# Fitting a minibinder to an mRNA interferase

The surface our binder covers, on an mRNA interferase from Parachlamydiales, is a patch of leucine, isoleucine and methionine side chains bordered by exposed backbone and charged residues. The binder is a helical protein of 73 residues.

Target sequence: MALKKNHPLQGEIWLFDPDPVKGNEIGKKVRPALVVSNNLMNKGASGLIIVVPITSKDKKIPSHIRIDPPEGGVNLSSFAVCEQVRSISKNRLVKRLGKIQSVTVLKEVGSWLNDLLWMDI

Starting binder: SSLREELMARFFDDFYRSFRSSGAFRSFPGGSSSSEEDFDEFLERGGAQLFALAMMRAFRDFLEELDALERAQ

A model of the two together, with the target as the first chain:
Amino acid sequence: MALKKNHPLQGEIWLFDPDPVKGNEIGKKVRPALVVSNNLMNKGASGLIIVVPITSKDKKIPSHIRIDPPEGGVNLSSFAVCEQVRSISKNRLVKRLGKIQSVTVLKEVGSWLNDLLWMDI
Amino acid sequence: SSLREELMARFFDDFYRSFRSSGAFRSFPGGSSSSEEDFDEFLERGGAQLFALAMMRAFRDFLEELDALERAQ
């Protein structure tokens, strides 16, 4: 028996099984997502991680951070959709694509996530 | 691992456990109408962003407290 542990680390891009959006979709589509949660959370007992979904659509929105091949294992020009940050179960992870090595990409994502926490009334 | 790392790891587990036990997710619009609330269902119904943002905010506040305690020593 071969045991495969999904052990995601911060900065990795994984294909994941997204939440059922409409409940009527058959034949599951996987999507890439960037793991942004701290590794102490990733190893924790909750079984949850925090990710930023990735899309191939360039909507020219400032919070969508560009990632170009071969960065992080993406196959085409991609965008990290920071405002859609969310928790998912590690059980939804399917396959590791790679790890972001660009400090610039990581800092831009981190900056946008940090900005989402500020309340500027 | 350091004391700081131990406290951080406990924070994540404690936040998760507290969030689930508090029933806070039941007040989320579109919450379950059953007598038993399924946290996985909450996450699927749009709660995933709420939980992530709540965790990130609480973690930021926790880190500020840790930094303050370390300065007091």

All structures here are computer models, and every effect on binding is predicted from them, not measured.

At the start, binder helix 1 lies over target Leu40, Met41 and Leu48, and helix 3 approaches target Pro20. Helix 4 covers target Ile50 and reaches Ser87 and Leu117. Every swap is made in the binder, and each round is compared with the best design so far.

## Round 1: Phe59Glu

With Phe59Glu, predicted affinity falls sharply. Binder Phe59 has no stable contact with the target, yet the variant cannot be placed reliably. The contacts do not explain this.

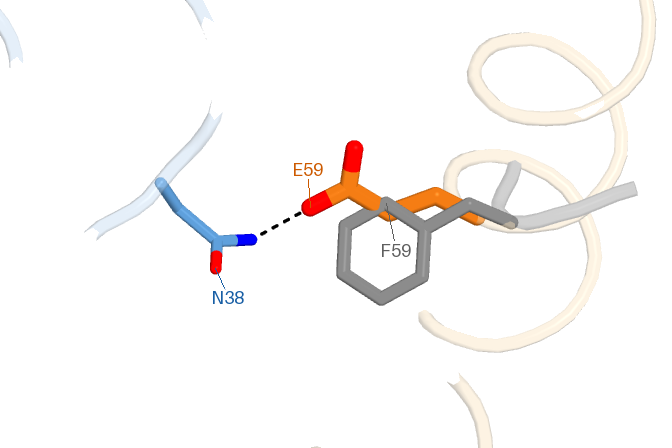
Phe59Glu near target Asn38, with the old side chain gray, the new one orange and target residues blue. Throughout, dashed lines are the polar contacts of just the one model drawn; the text follows the consensus of the predictions, so the two can differ.

## Round 2: Phe39Ile/Met56Tyr/Arg57Lys

Phe39Ile/Met56Tyr/Arg57Lys is likely very detrimental to binding. Binder Phe39 rests on target Leu48, Met56 nestles against target Ile50, Leu113 and Leu117, and Arg57 only grazes the surface. The variant's position is uncertain. A rigid tyrosine may fit poorly where flexible methionine sits, but no swap is isolated.

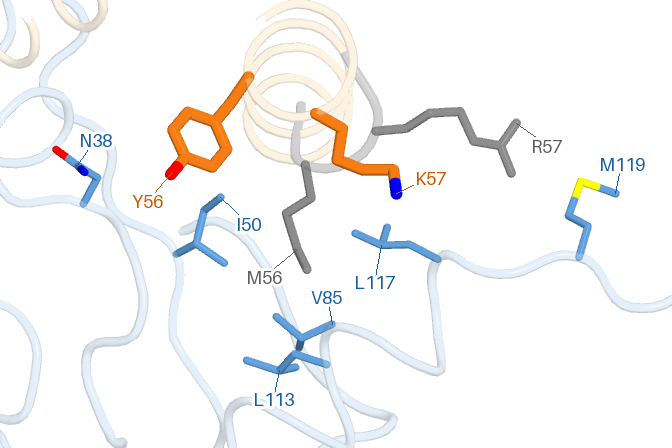
Met56Tyr and Arg57Lys, overlaid on the earlier pose, with target Ile50, Leu113 and Leu117.

## Round 3: Phe12Tyr/Gln49Val/Ala52Val

Modelling Phe12Tyr/Gln49Val/Ala52Val suggests much poorer binding, with no dependable pose. Binder Phe12 covers target Asn38, Leu40 and Met41, Gln49 hydrogen-bonds to the backbone of target Glu83, and Ala52 sits against target Ile50 and Arg86. Valine cannot make that side-chain hydrogen bond, and may crowd the alanine's space.

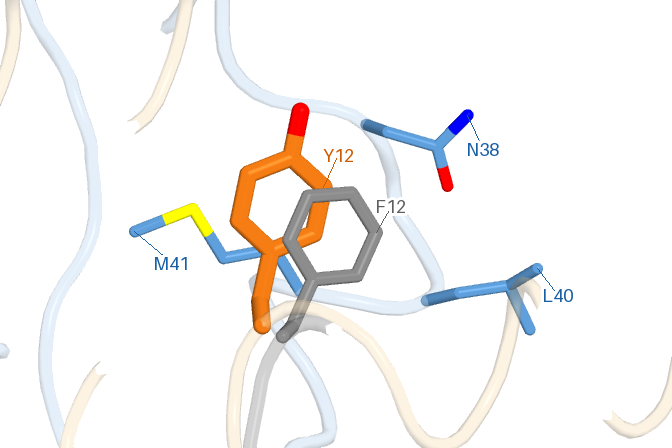
Phe12Tyr, overlaid on the earlier pose, with target Asn38, Leu40 and Met41.

## Round 4: Glu5Asp/Ala9Glu/Phe51Leu

In the model, Glu5Asp/Ala9Glu/Phe51Leu seems to hurt binding badly, and no clear arrangement emerges. Binder Glu5 leans on target Leu40, which Ala9 just brushes, while Phe51 covers target Leu48 and Ser87. Shortening two contacting side chains and adding charge beside a leucine could each contribute.

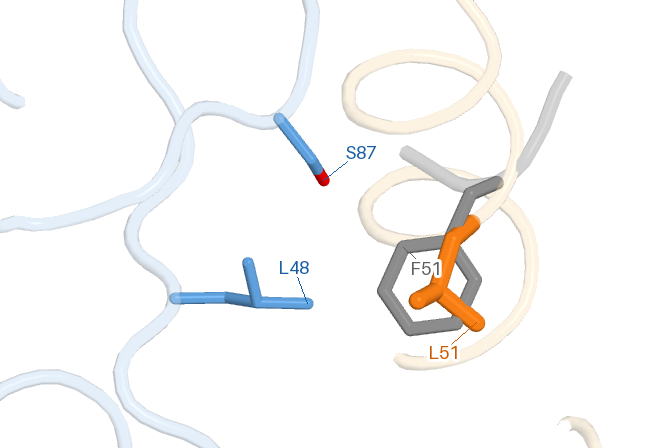
Phe51Leu, overlaid on the earlier pose, with target Leu48 and Ser87.

## Round 5: Gln49Thr/Leu53Ile/Arg60Tyr

The Gln49Thr/Leu53Ile/Arg60Tyr variant's predicted grip is looser than before. Binder Gln49 and Arg60 hydrogen-bond to the backbone of target Glu83 and Leu117, respectively, while Leu53 makes only light contact. The replacements may not reproduce those bonds, though the new pose is too uncertain to tell.

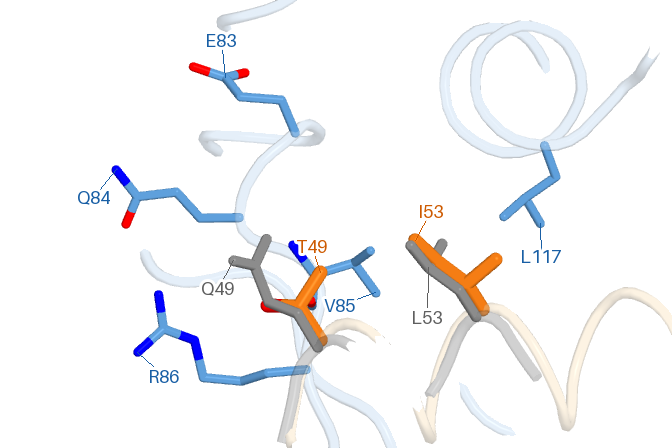
Gln49Thr and Leu53Ile with target Glu83, Val85 and Leu117.

## Round 6: Arg57Gly

With Arg57Gly, predicted affinity rises, and this becomes the best design so far. The arginine skims target Leu117 and Met119, and the glycine skims only Leu117. Little contact is given up, but nothing new appears to explain the gain.

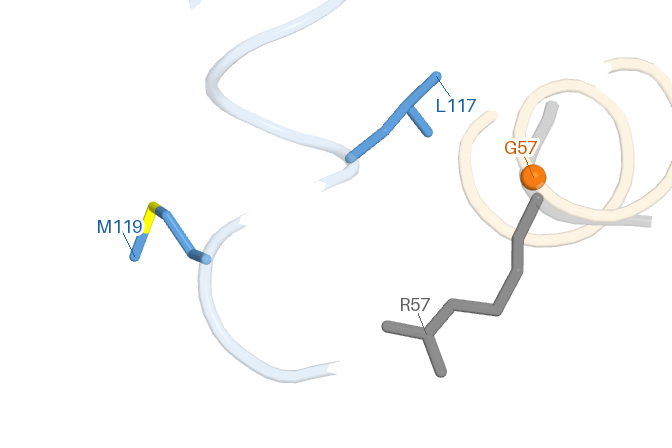
Arg57Gly with target Leu117 and Met119.

## Round 7: Ala48Gly

Ala48Gly is likely beneficial for binding, and it is carried forward. The alanine's contact with target Arg86 disappears, while the backbone-to-backbone hydrogen bond with target Ser87 remains. Removing the methyl group may let the two backbones meet more comfortably. The gain comes despite binder Glu44 now lying near the like charge of target Asp19.

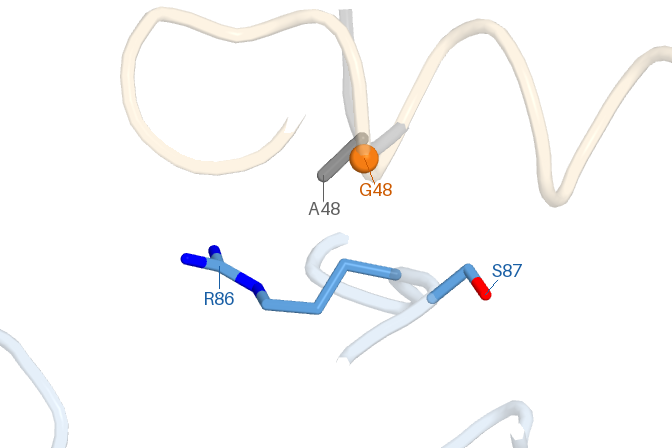
Ala48Gly with target Arg86 and Ser87.

## Round 8: Gln49Ile/Leu53Ala/Met55Asp

Modelling Gln49Ile/Leu53Ala/Met55Asp suggests far weaker binding, without a trustworthy pose. Isoleucine cannot replace the bond from binder Gln49 to target Glu83, and alanine trims the lightly engaged Leu53. Binder Met55 lies on target Met41 and Ile50, where an aspartate would probably be costly, since burying a charge strips away its water.

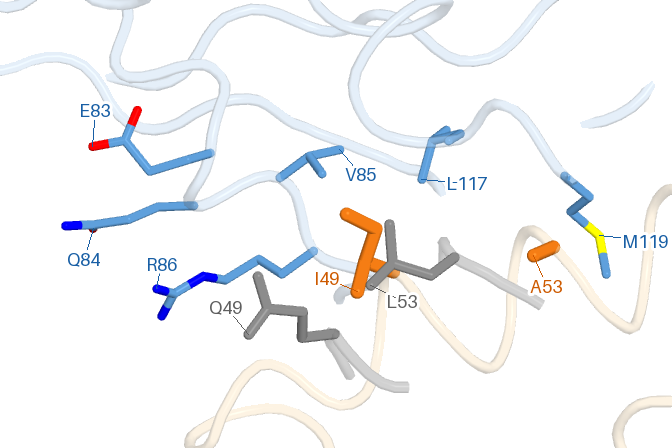
Gln49Ile and Leu53Ala with target Glu83, Val85 and Leu117.

## Round 9: Phe12Tyr

On its own, Phe12Tyr seems to hurt predicted binding severely. Both rings contact target Asn38, Leu40 and Met41, so the contacts alone do not explain the drop. The added hydroxyl may be poorly accommodated in this largely nonpolar spot, which could also have contributed in round 3.

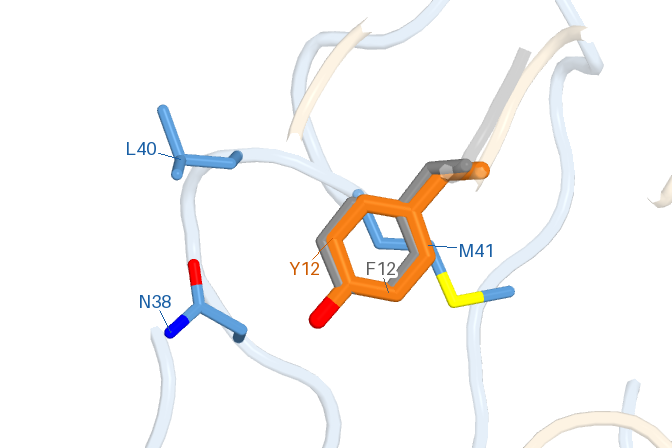
Phe12Tyr with target Asn38, Leu40 and Met41.

## Round 10: Tyr16Met/Gln49Arg/Ala52Lys

The Tyr16Met/Gln49Arg/Ala52Lys variant's modelled grip is much looser, and its placement is unresolved. It removes the binder ring lying on target Ser46 and Leu48 and replaces the glutamine bonded to target Glu83. Binder Ala52 is tucked against target Ile50, Val85 and Arg86, where lysine could bring both crowding and charge repulsion.

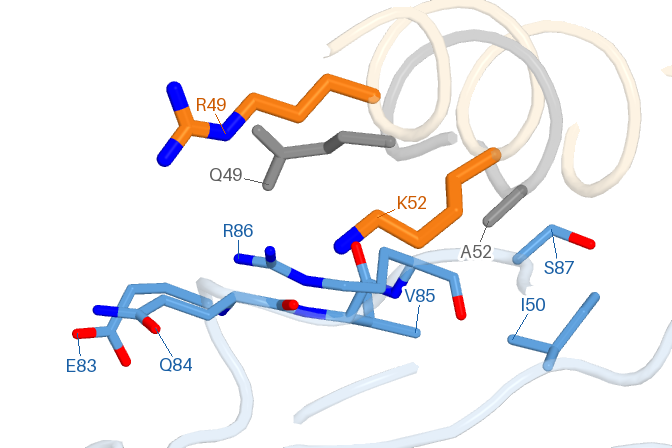
Gln49Arg and Ala52Lys, overlaid on the earlier pose, with target Ile50, Glu83, Val85 and Arg86.

## Round 11: Asp13Tyr/Gly48Asp/Met55Lys

With Asp13Tyr/Gly48Asp/Met55Lys, predicted affinity drops steeply, and the binder finds no convincing position. Binder Asp13 hydrogen-bonds to the backbone of target Ala45, a bond tyrosine is unlikely to preserve. The other swaps add charge at the close approach to target Ser87 and over nonpolar target Met41 and Ile50. Any of these could be responsible.

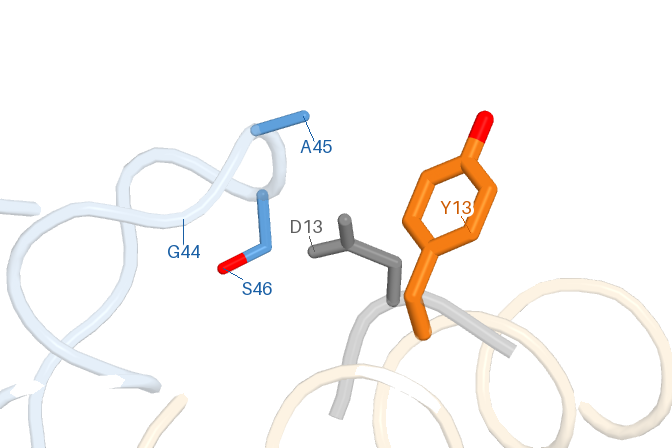
Asp13Tyr, overlaid on the earlier pose, with target Gly44, Ala45 and Ser46.

## Round 12: Met8Glu/Ala9Ile/Tyr16Phe

Met8Glu/Ala9Ile/Tyr16Phe is likely highly unfavorable for binding, and its pose is uncertain. Binder Met8 rests on target Leu40, a poor partner for glutamate. Isoleucine adds bulk beside the same leucine, while phenylalanine removes the hydroxyl from the ring against target Ser46 and Leu48. Their effects cannot be separated.

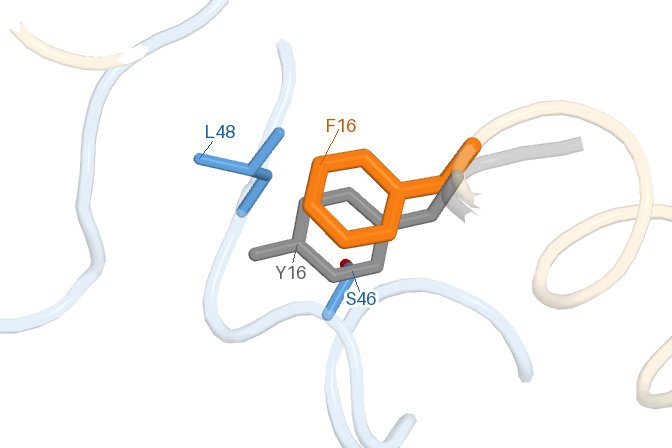
Tyr16Phe with target Ser46 and Leu48.

## Round 13: Gly57Arg/Phe59Glu/Arg60Lys

Modelling Gly57Arg/Phe59Glu/Arg60Lys suggests better binding, and all three swaps are kept. The restored binder Arg57 forms a salt bridge with target Asp120. Lys60 loses the arginine's bond to the backbone of target Leu117, only brushing that residue and Asn114. Glu59, like the phenylalanine, just grazes target Asn38, and binder Met56 trades target Leu113 for Val85.

The salt bridge may help, but it is not tested alone. Context evidently matters: Phe59Glu fares badly in round 1, and removing Arg57 is favorable in round 6.

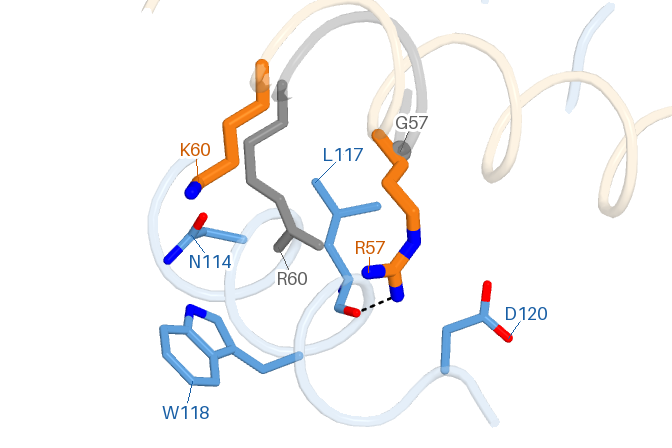
Gly57Arg and Arg60Lys with target Asn114, Leu117 and Asp120.

## Round 14: Met8Ile/Glu44Arg/Phe51Tyr

In the model, Met8Ile/Glu44Arg/Phe51Tyr seems to help binding, giving a new best design so far. Binder Ile8 keeps the contact with target Leu40, Tyr51 stays on target Leu48 and Ser87, and Ala52 shifts its contact from target Ser87 to Val85. Binder Glu44 had come to form a salt bridge with target Arg92. Arg44 gives that up, lightly touching Arg92 and the target loop from Pro18 to Val21. A positive charge may suit nearby target Asp19, but no single swap can be credited.

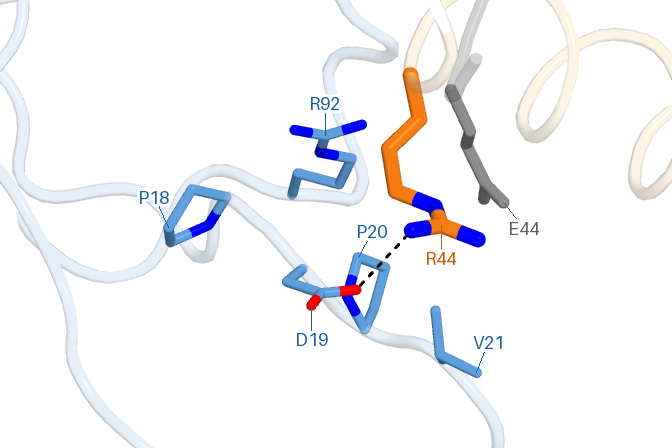
Glu44Arg with target Asp19, Pro20 and Arg92.

## Round 15: Arg26Gln

The Arg26Gln variant's predicted grip is about the same as before, and the swap is not kept. Neither side chain at this position in binder helix 2 makes lasting contact with the target, which fits the result.

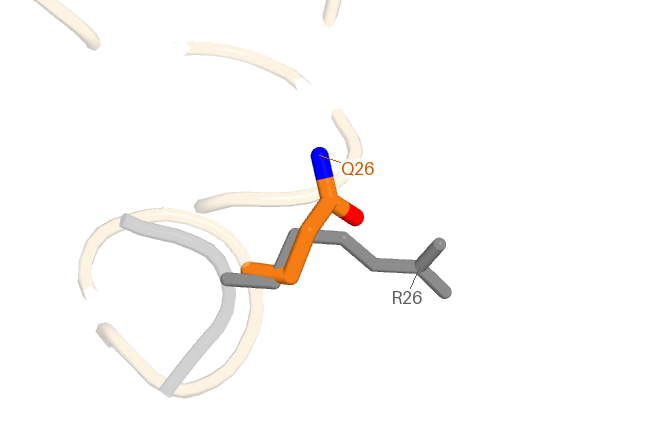
Arg26Gln, with no target residue close enough to draw.

## Round 16: Phe39Asn/Leu43Phe/Arg44Tyr

With Phe39Asn/Leu43Phe/Arg44Tyr, predicted affinity decreases. Binder position 39 loses its faint contact with target Leu48, and position 43 moves from target Ile88 to Leu48 and Ser87. Tyr44 lies against target Asp19 and Pro20 and hydrogen-bonds to Asp19. These new contacts apparently fail to offset the losses, so added contact is no guarantee of improvement.

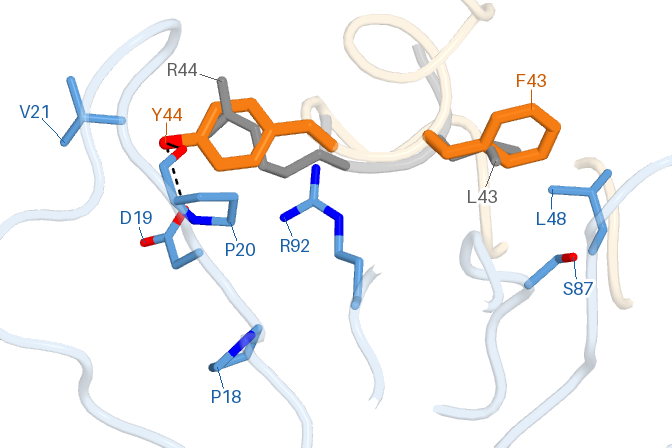
Leu43Phe and Arg44Tyr with target Asp19, Pro20, Leu48 and Ser87.

## The resulting design

The overall best is the round 14 design, which differs from the start by Met8Ile/Glu44Arg/Ala48Gly/Phe51Tyr/Phe59Glu/Arg60Lys. It is predicted to bind far better than the start, with a confidently modelled interface.

Final binder: SSLREELIARFFDDFYRSFRSSGAFRSFPGGSSSSEEDFDEFLRRGGGQLYALAMMRAEKDFLEELDALERAQ

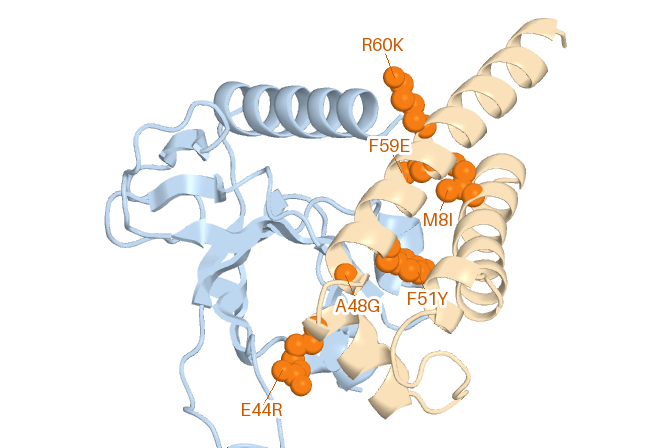
The final complex, with the target pale blue, the binder pale orange and side chains that differ from the start as orange spheres.

## What this target wants from a binder

The predictions favor nonpolar cover for the target's hydrophobic patch. Binder Ile8 and Phe12 lie on target Leu40, Met55 and Met56 on target Ile50, and Leu43 on target Ile88. Aromatic rings at binder positions 16 and 51 cover target Leu48. Small residues appear to suit the close approaches, with binder Gly48 bonding to the backbone of target Ser87 and Ala52 fitting against target Ile50, Val85 and Arg86.

Around this patch, the favored design supplies polar partners. Binder Asp13, Gln49 and Arg57 hydrogen-bond to the backbone of target Ala45, Glu83 and Leu117, respectively, and binder Asp40 forms a salt bridge with target Arg92.

The predictions argue most directly against tyrosine at binder position 12. They also disfavor charge at 8 and 55, larger side chains at 48 and 52, and replacing Gln49, although these warnings rest mostly on combined swaps.